# Minibinder mutations against a cold-shock protein

The target is a cold-shock protein from a Magnetococcales bacterium.

Target sequence: MTKGIVKWFCANKGYGFIEPIDPEGSADIFIHLTAVERSGYDQLEKGQEVLFTLEDDPRKGRKSIVSVEVV

Starting binder: RIRRLRRRIERLLEELRRRLTGKSAETIRSIMQRFEEMDEDDEDELEDIQYAFAQFAQKYASQFGPEAKRLADQIADLMGELYRAIRRRRQ

Co-folded model of the target and the binder:
Amino acid sequence: MTKGIVKWFCANKGYGFIEPIDPEGSADIFIHLTAVERSGYDQLEKGQEVLFTLEDDPRKGRKSIVSVEVV
Amino acid sequence: RIRRLRRRIERLLEELRRRLTGKSAETIRSIMQRFEEMDEDDEDELEDIQYAFAQFAQKYASQFGPEAKRLADQIADLMGELYRAIRRRRQ
């Protein structure tokens, strides 16, 4: 799992972005409400520290967040 | 409800496209094509379209005038509403 800080999340839009802590300076990572709900949360809030898991999306050949844990 | 939401999103995407030029307009045209080709109940494709639109909005935010910014925000909200409507249909 990788550490990050929730940059922003909007329940109405159904997504947000996480800013990775390690490595610093990494690009923000898109997180969809689907992964948040699968992890047991209704939404995320700006500033929350999270542990997240990236997996390859076979449809698009990109990684996506599949699970998240608020620390 | 899904059909009405799709029509609204399509109209707003075209309005946003008309306010843009160059690479940002090309990106919106690509998103419009994906959205138009998407099956009505394909929530996985909609999630990927939401990803593409979110990346677009973030990349070009500094170039948006007030109306383009308003349109982009409205489109994102409606795509979220569409996602929830599709998910309810699919359980």

Nothing here was measured; all structures and effects on binding are computed predictions.

## Binder helices 2 and 3

Problem: Would R34Y/D44N/E47M/Q58M hurt how the binder sticks to the target?

Solution: Yes, it is predicted to hurt. Binder Met58 still rests on target Phe17, but cannot make glutamine's hydrogen bond to Asp28. That loss may outweigh the new contacts, Tyr34 with target Lys60 and Met47 with target Thr34, though no mutation is isolated.

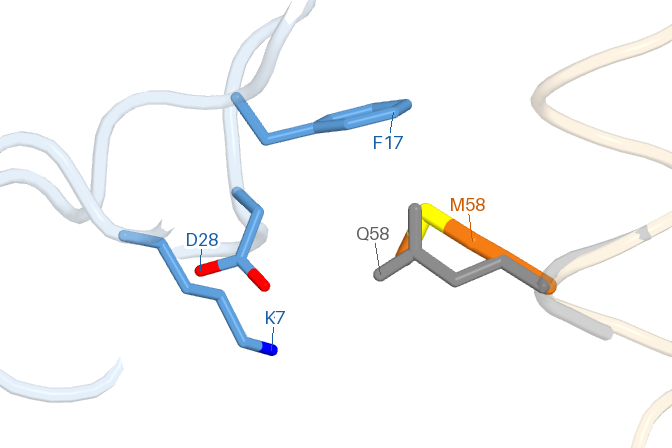
Q58M near target Lys7, Phe17 and Asp28, with the old side chain gray, the new orange and target residues blue. Each close-up shows one of several predicted models, with close polar atoms joined by dashes; a bond that most other predictions lack is treated as absent in the text.

Problem: Is the E45A mutant a stronger binder?

Solution: No, it is expected to bind about as well. Neither side chain at this helix 3 position keeps steady contact with the target.

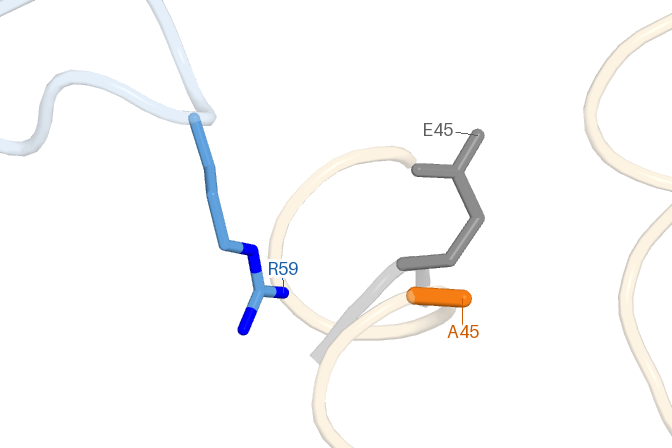
E45A near target Arg59.

Problem: I only have budget for mutants that improve binding. Does E47P/A54V/Q55S/Y83L qualify?

Solution: It doesn't; predicted binding falls sharply. Leu83 loses tyrosine's hydrogen bond to target Thr34, and Ser55 loses a faint contact with target Phe17. Pro47 may strain helix 3, while branched Val54 may crowd the target's aromatic patch of Tyr15, Phe17 and Phe30.

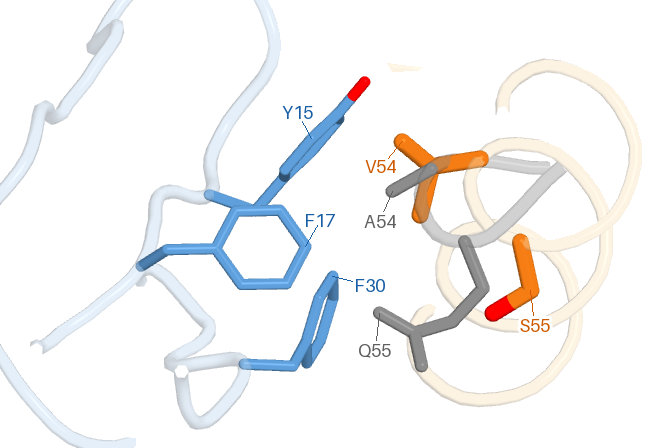
A54V/Q55S beside target Tyr15, Phe17 and Phe30.

## The target's Asn12 loop and aromatic patch

Problem: Suppose G80D were introduced. What would happen to binding?

Solution: It would probably weaken greatly, and no reliable bound arrangement emerges. Gly80, in binder helix 4, grazes target Asn12 and Lys13. There may be no room for aspartate, even with a positive lysine nearby.

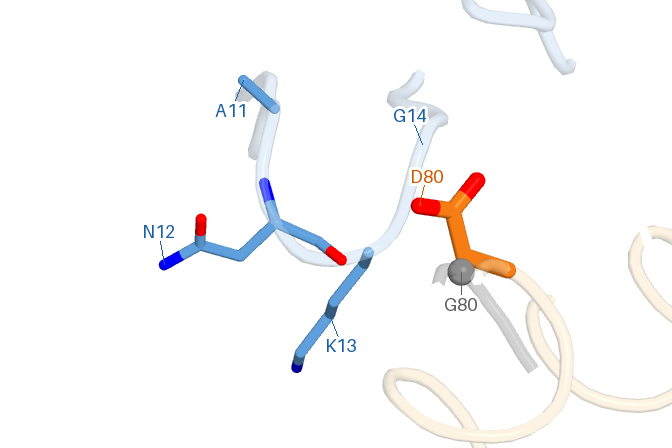
G80D beside target Ala11, Asn12, Lys13 and Gly14.

Problem: Would A54G hurt binding?

Solution: No, it is predicted to help, and becomes the running best. Alanine presses on the aromatic patch, whereas glycine only brushes target Tyr15 and Phe17. Removing the methyl group may let helix 3 settle better: binder Gln58 gains a hydrogen bond to target Trp8, while Tyr83 trades its bond to target Thr34 for packing.

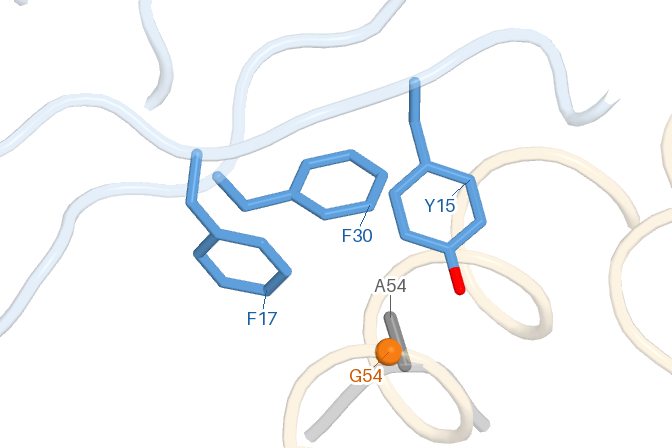
A54G facing target Tyr15, Phe17 and Phe30.

Problem: Is the E47R/Y51H/A76V/E81P mutant a stronger binder?

Solution: No, it is predicted to be far weaker, and the complex cannot be placed with confidence. Possible causes include proline disrupting helix 4, histidine covering target Phe30 and Arg62 less well than Tyr51, and Arg47 bringing positive charge to an already basic surface.

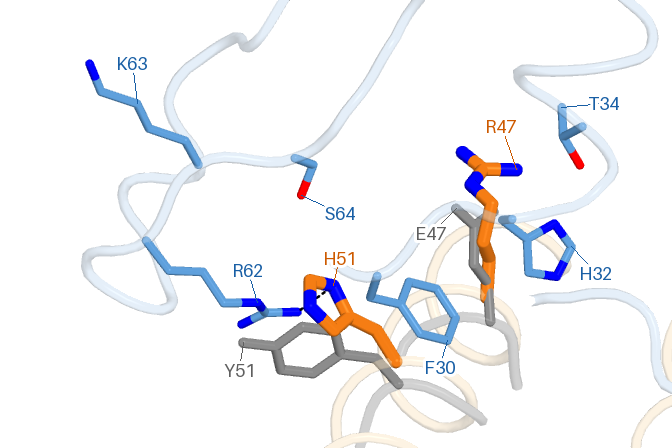
Y51H/E47R near target Phe30, His32, Thr34 and Arg62.

Problem: Does R34K/A76V/G80R/Y83F qualify as an improvement?

Solution: It doesn't; predicted binding drops steeply, leaving the binder's placement uncertain. Arg80 is a plausible culprit, since aspartate alone does similar damage there. Both charges faring badly suggests a shortage of space against the target loop, although the other mutations may contribute.

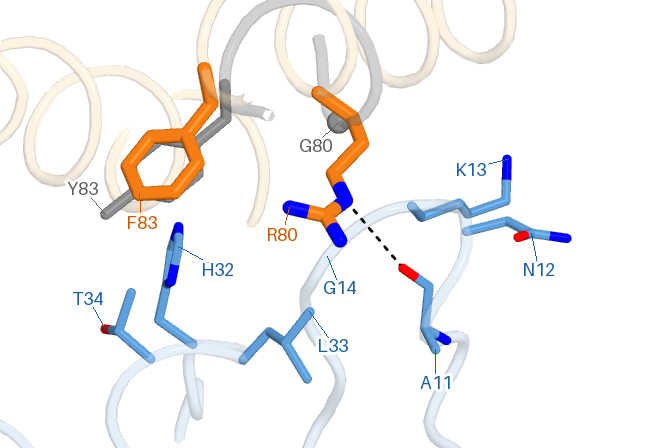
G80R/Y83F near target Asn12, Lys13, His32 and Thr34.

## The polar edges of the interface

Problem: Suppose D48Q/D73Q/R84Q/R87Q were introduced. How would binding respond?

Solution: It would probably weaken a great deal. Neutral glutamines erase the salt bridges from binder Asp48 to target Lys60 and Arg62, from Asp73 to target Lys13, and from Arg87 to target Glu37. Arg84's hydrogen bond to the target's Asn12 backbone also goes. These pairings appear important collectively.

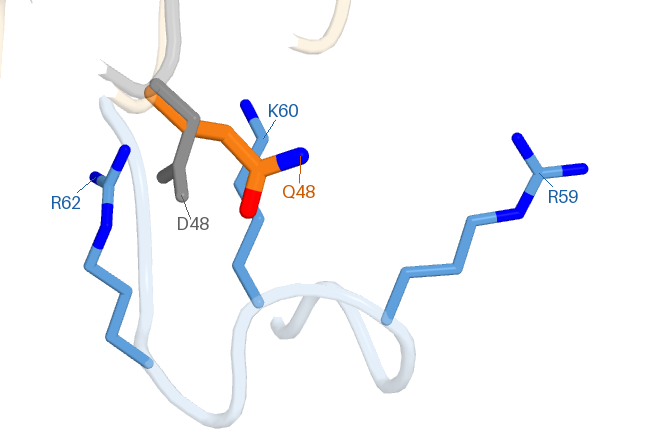
D48Q near target Arg59, Lys60 and Arg62.

Problem: Would Q58H hurt binding?

Solution: No, it should help, by prediction, and it joins A54G in the running best. Histidine gives up the hydrogen bond to target Trp8, but keeps the one to Asp28 and packs against both Asp28 and Phe17. A polar ring seems to suit this meeting of acid and aromatic. Elsewhere, binder Glu47 gains a hydrogen bond to target Thr34, and Asp48 a salt bridge to target Arg59.

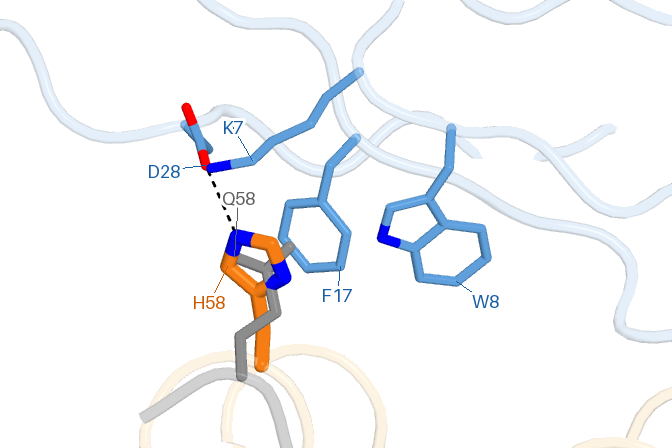
Q58H among target Lys7, Trp8, Phe17 and Asp28.

Problem: Is the D77E mutant a stronger binder?

Solution: No, modelled binding is about the same. The longer acid still lies against target Lys13 but loses the salt bridge, and binder Asp48 loses its bridge to target Arg59. Neither pairing seems essential.

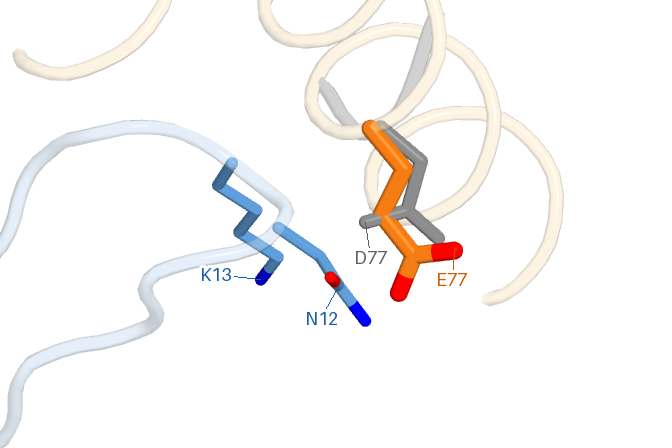
D77E beside target Asn12 and Lys13.

## Around target Phe30 and His32

Problem: On a budget for improvements only, does E45D/Y51F/D73S/E81Q qualify?

Solution: It doesn't; predicted binding is flat. Phe51 lies against target Phe30 and Arg62 as tyrosine does, suggesting that the ring matters more than the hydroxyl. Ser73 hydrogen-bonds to target Lys13, while Asp45 and Gln81 make only glancing contact.

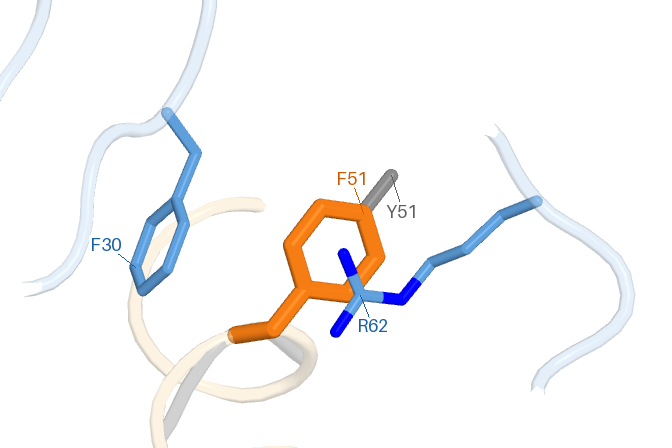
Y51F against target Phe30 and Arg62.

Problem: Suppose E47M/G65S/D77E/Y83F were introduced. What would binding do?

Solution: It would likely improve, so all four enter the running best. Met47 replaces glutamate's hydrogen bond to target Thr34 with packing, and both it and Phe83 cover His32 and Thr34. Nonpolar cover may suit this spot, although neither mutation is tested alone. Ser65 sits in a loop without steady target contact, and Glu77 repeats the contact changes of D77E, which was neutral by itself.

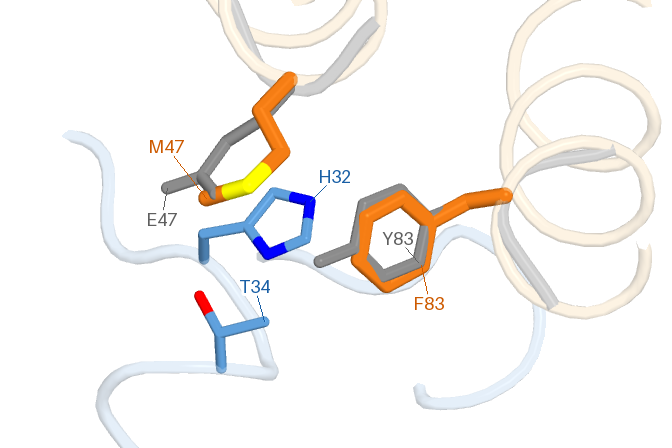
E47M/Y83F against target His32 and Thr34.

Problem: Would Q55E hurt binding?

Solution: No, likely no real effect. Glutamate leans on target Phe17 just as the similarly shaped glutamine does, and its charge finds no partner.

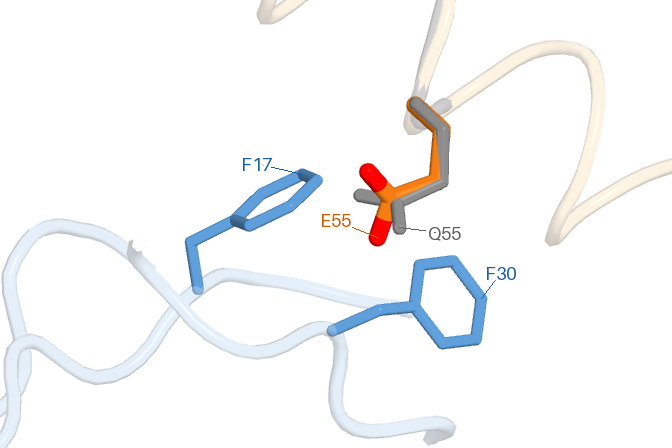
Q55E near target Phe17 and Phe30.

Problem: Is the Y51K/D73E/A76I/E77H mutant a stronger binder?

Solution: No, it is computed to be much weaker. Lys51 retains target Phe30 and hydrogen-bonds to Ser64 and the Lys63 backbone, but abandons Arg62, whose charge may repel it. Glu73 and Ile76 keep their partners, but His77 leaves target Lys13, and binder Gln50 loses its bond to that residue's backbone. Binder Asp48 also ends up near like-charged target Asp57. The blame may be shared.

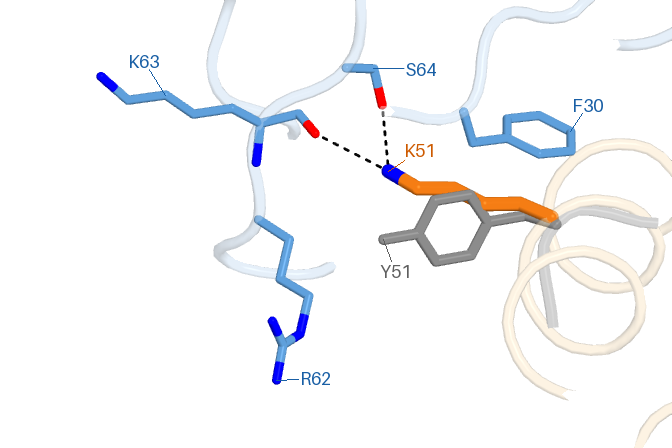
Y51K near target Phe30, Arg62, Lys63 and Ser64.

## Target Tyr15 and Phe17, and the binder behind them

Problem: If I can only afford improvements, does Q55N qualify?

Solution: It doesn't; expected binding stays level. The shorter amide still reaches target Phe17, so this contact seems tolerant of length.

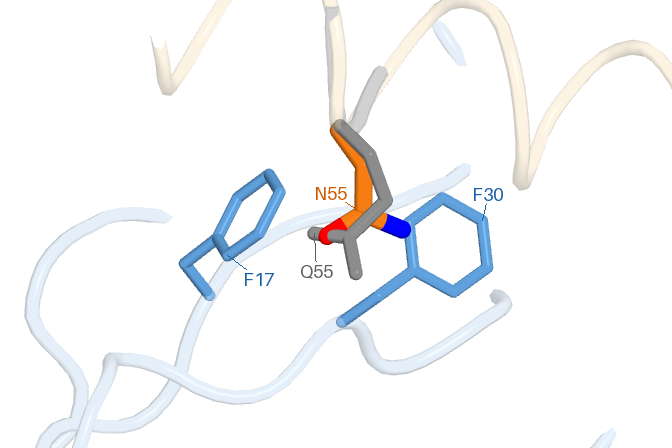
Q55N near target Phe17 and Phe30.

Problem: Suppose F35L were introduced. What would happen to binding?

Solution: Probably little change at all. Neither residue at this helix 2 position steadily touches the target. Binder Asp73 gains packing on target Lys13, to no clear benefit.

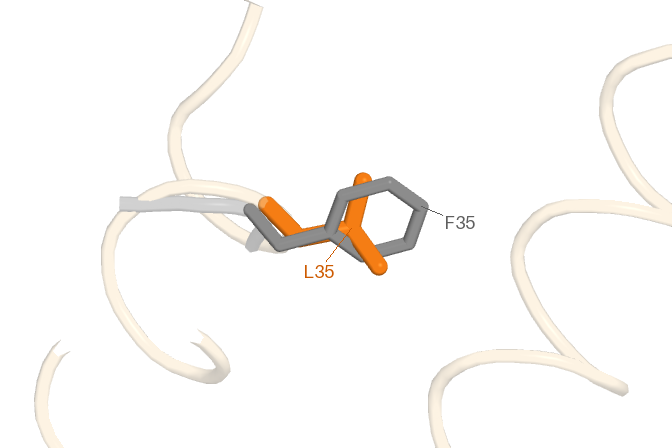
F35L, with no target residue close enough to draw.

Problem: Would A76G hurt binding?

Solution: No, little effect is predicted. Glycine loosens alanine's contact with target Lys13 and Tyr15. Meanwhile, binder His58 gains a hydrogen bond to target Trp8 and Glu77 packs on target Asn12, which may compensate.

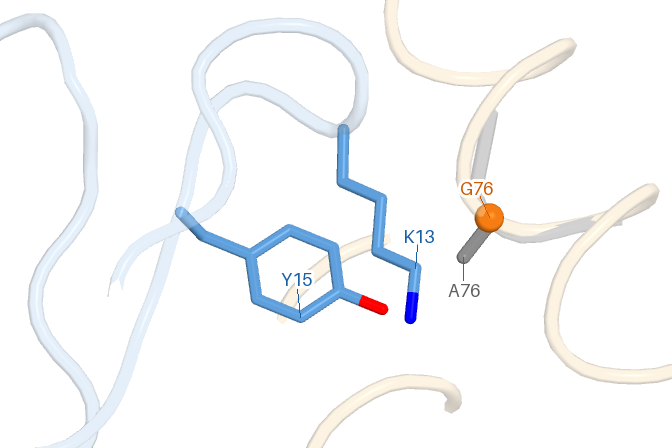
A76G beside target Lys13 and Tyr15.

Problem: Is the F53L/G54M/E81R/R87A mutant a stronger binder?

Solution: No, it is predicted to be far weaker. Met54 contacts the whole aromatic patch, yet may wedge the proteins apart: binder His58 loses target Asp28, and Ala76 loses its packing on target Tyr15. Ala87 also removes the salt bridge to target Glu37, so bulk at 54 is not the only suspect.

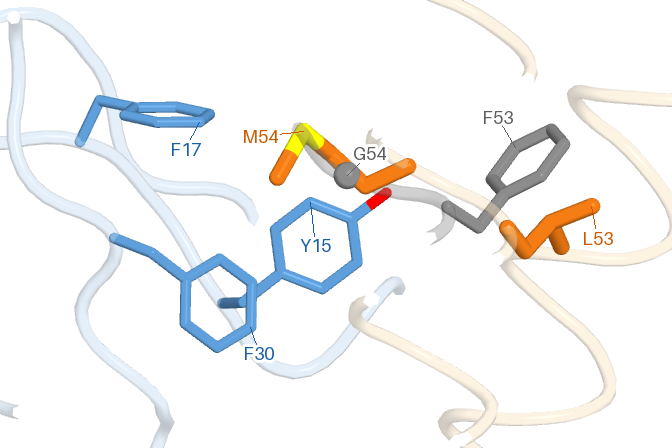
G54M/F53L facing target Tyr15, Phe17 and Phe30.

## What the target wants

The overall best carries E47M/A54G/Q58H/G65S/D77E/Y83F and is predicted to bind far better than the start, with a confidently modelled interface.

Final binder: RIRRLRRRIERLLEELRRRLTGKSAETIRSIMQRFEEMDEDDEDELMDIQYAFGQFAHKYASQFSPEAKRLADQIAELMGELFRAIRRRRQ

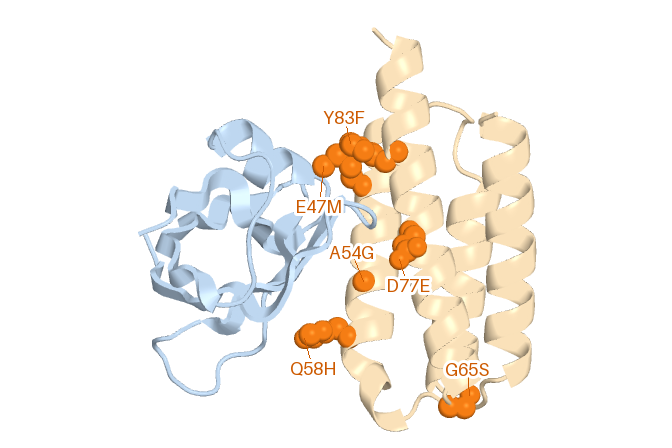
The final complex, with the target pale blue, the binder pale orange and mutated side chains as orange spheres.

The predictions favor glycine at binder positions 54 and 80, facing the target's aromatic patch and Asn12 loop, with alanine or glycine at 76. They favor an aromatic ring at 51 against target Phe30 and Arg62, and histidine at 58 against target Phe17 and Asp28. Met47 and Phe83 over target His32 and Thr34 are supported as part of a combination.

Around the edge, the favored design keeps Asp48 by target Lys60, Arg87 by target Glu37, and Gln50 and Arg84 bonded to the target's Lys13 and Asn12 backbone. Positions 35, 45, 55 and 77 tolerate the single mutations tried.

The predictions argue against larger residues at 54 or 80 and against neutralizing the edge charges together. Helix prolines and lysine at 51 also look risky, though they appear only alongside other mutations.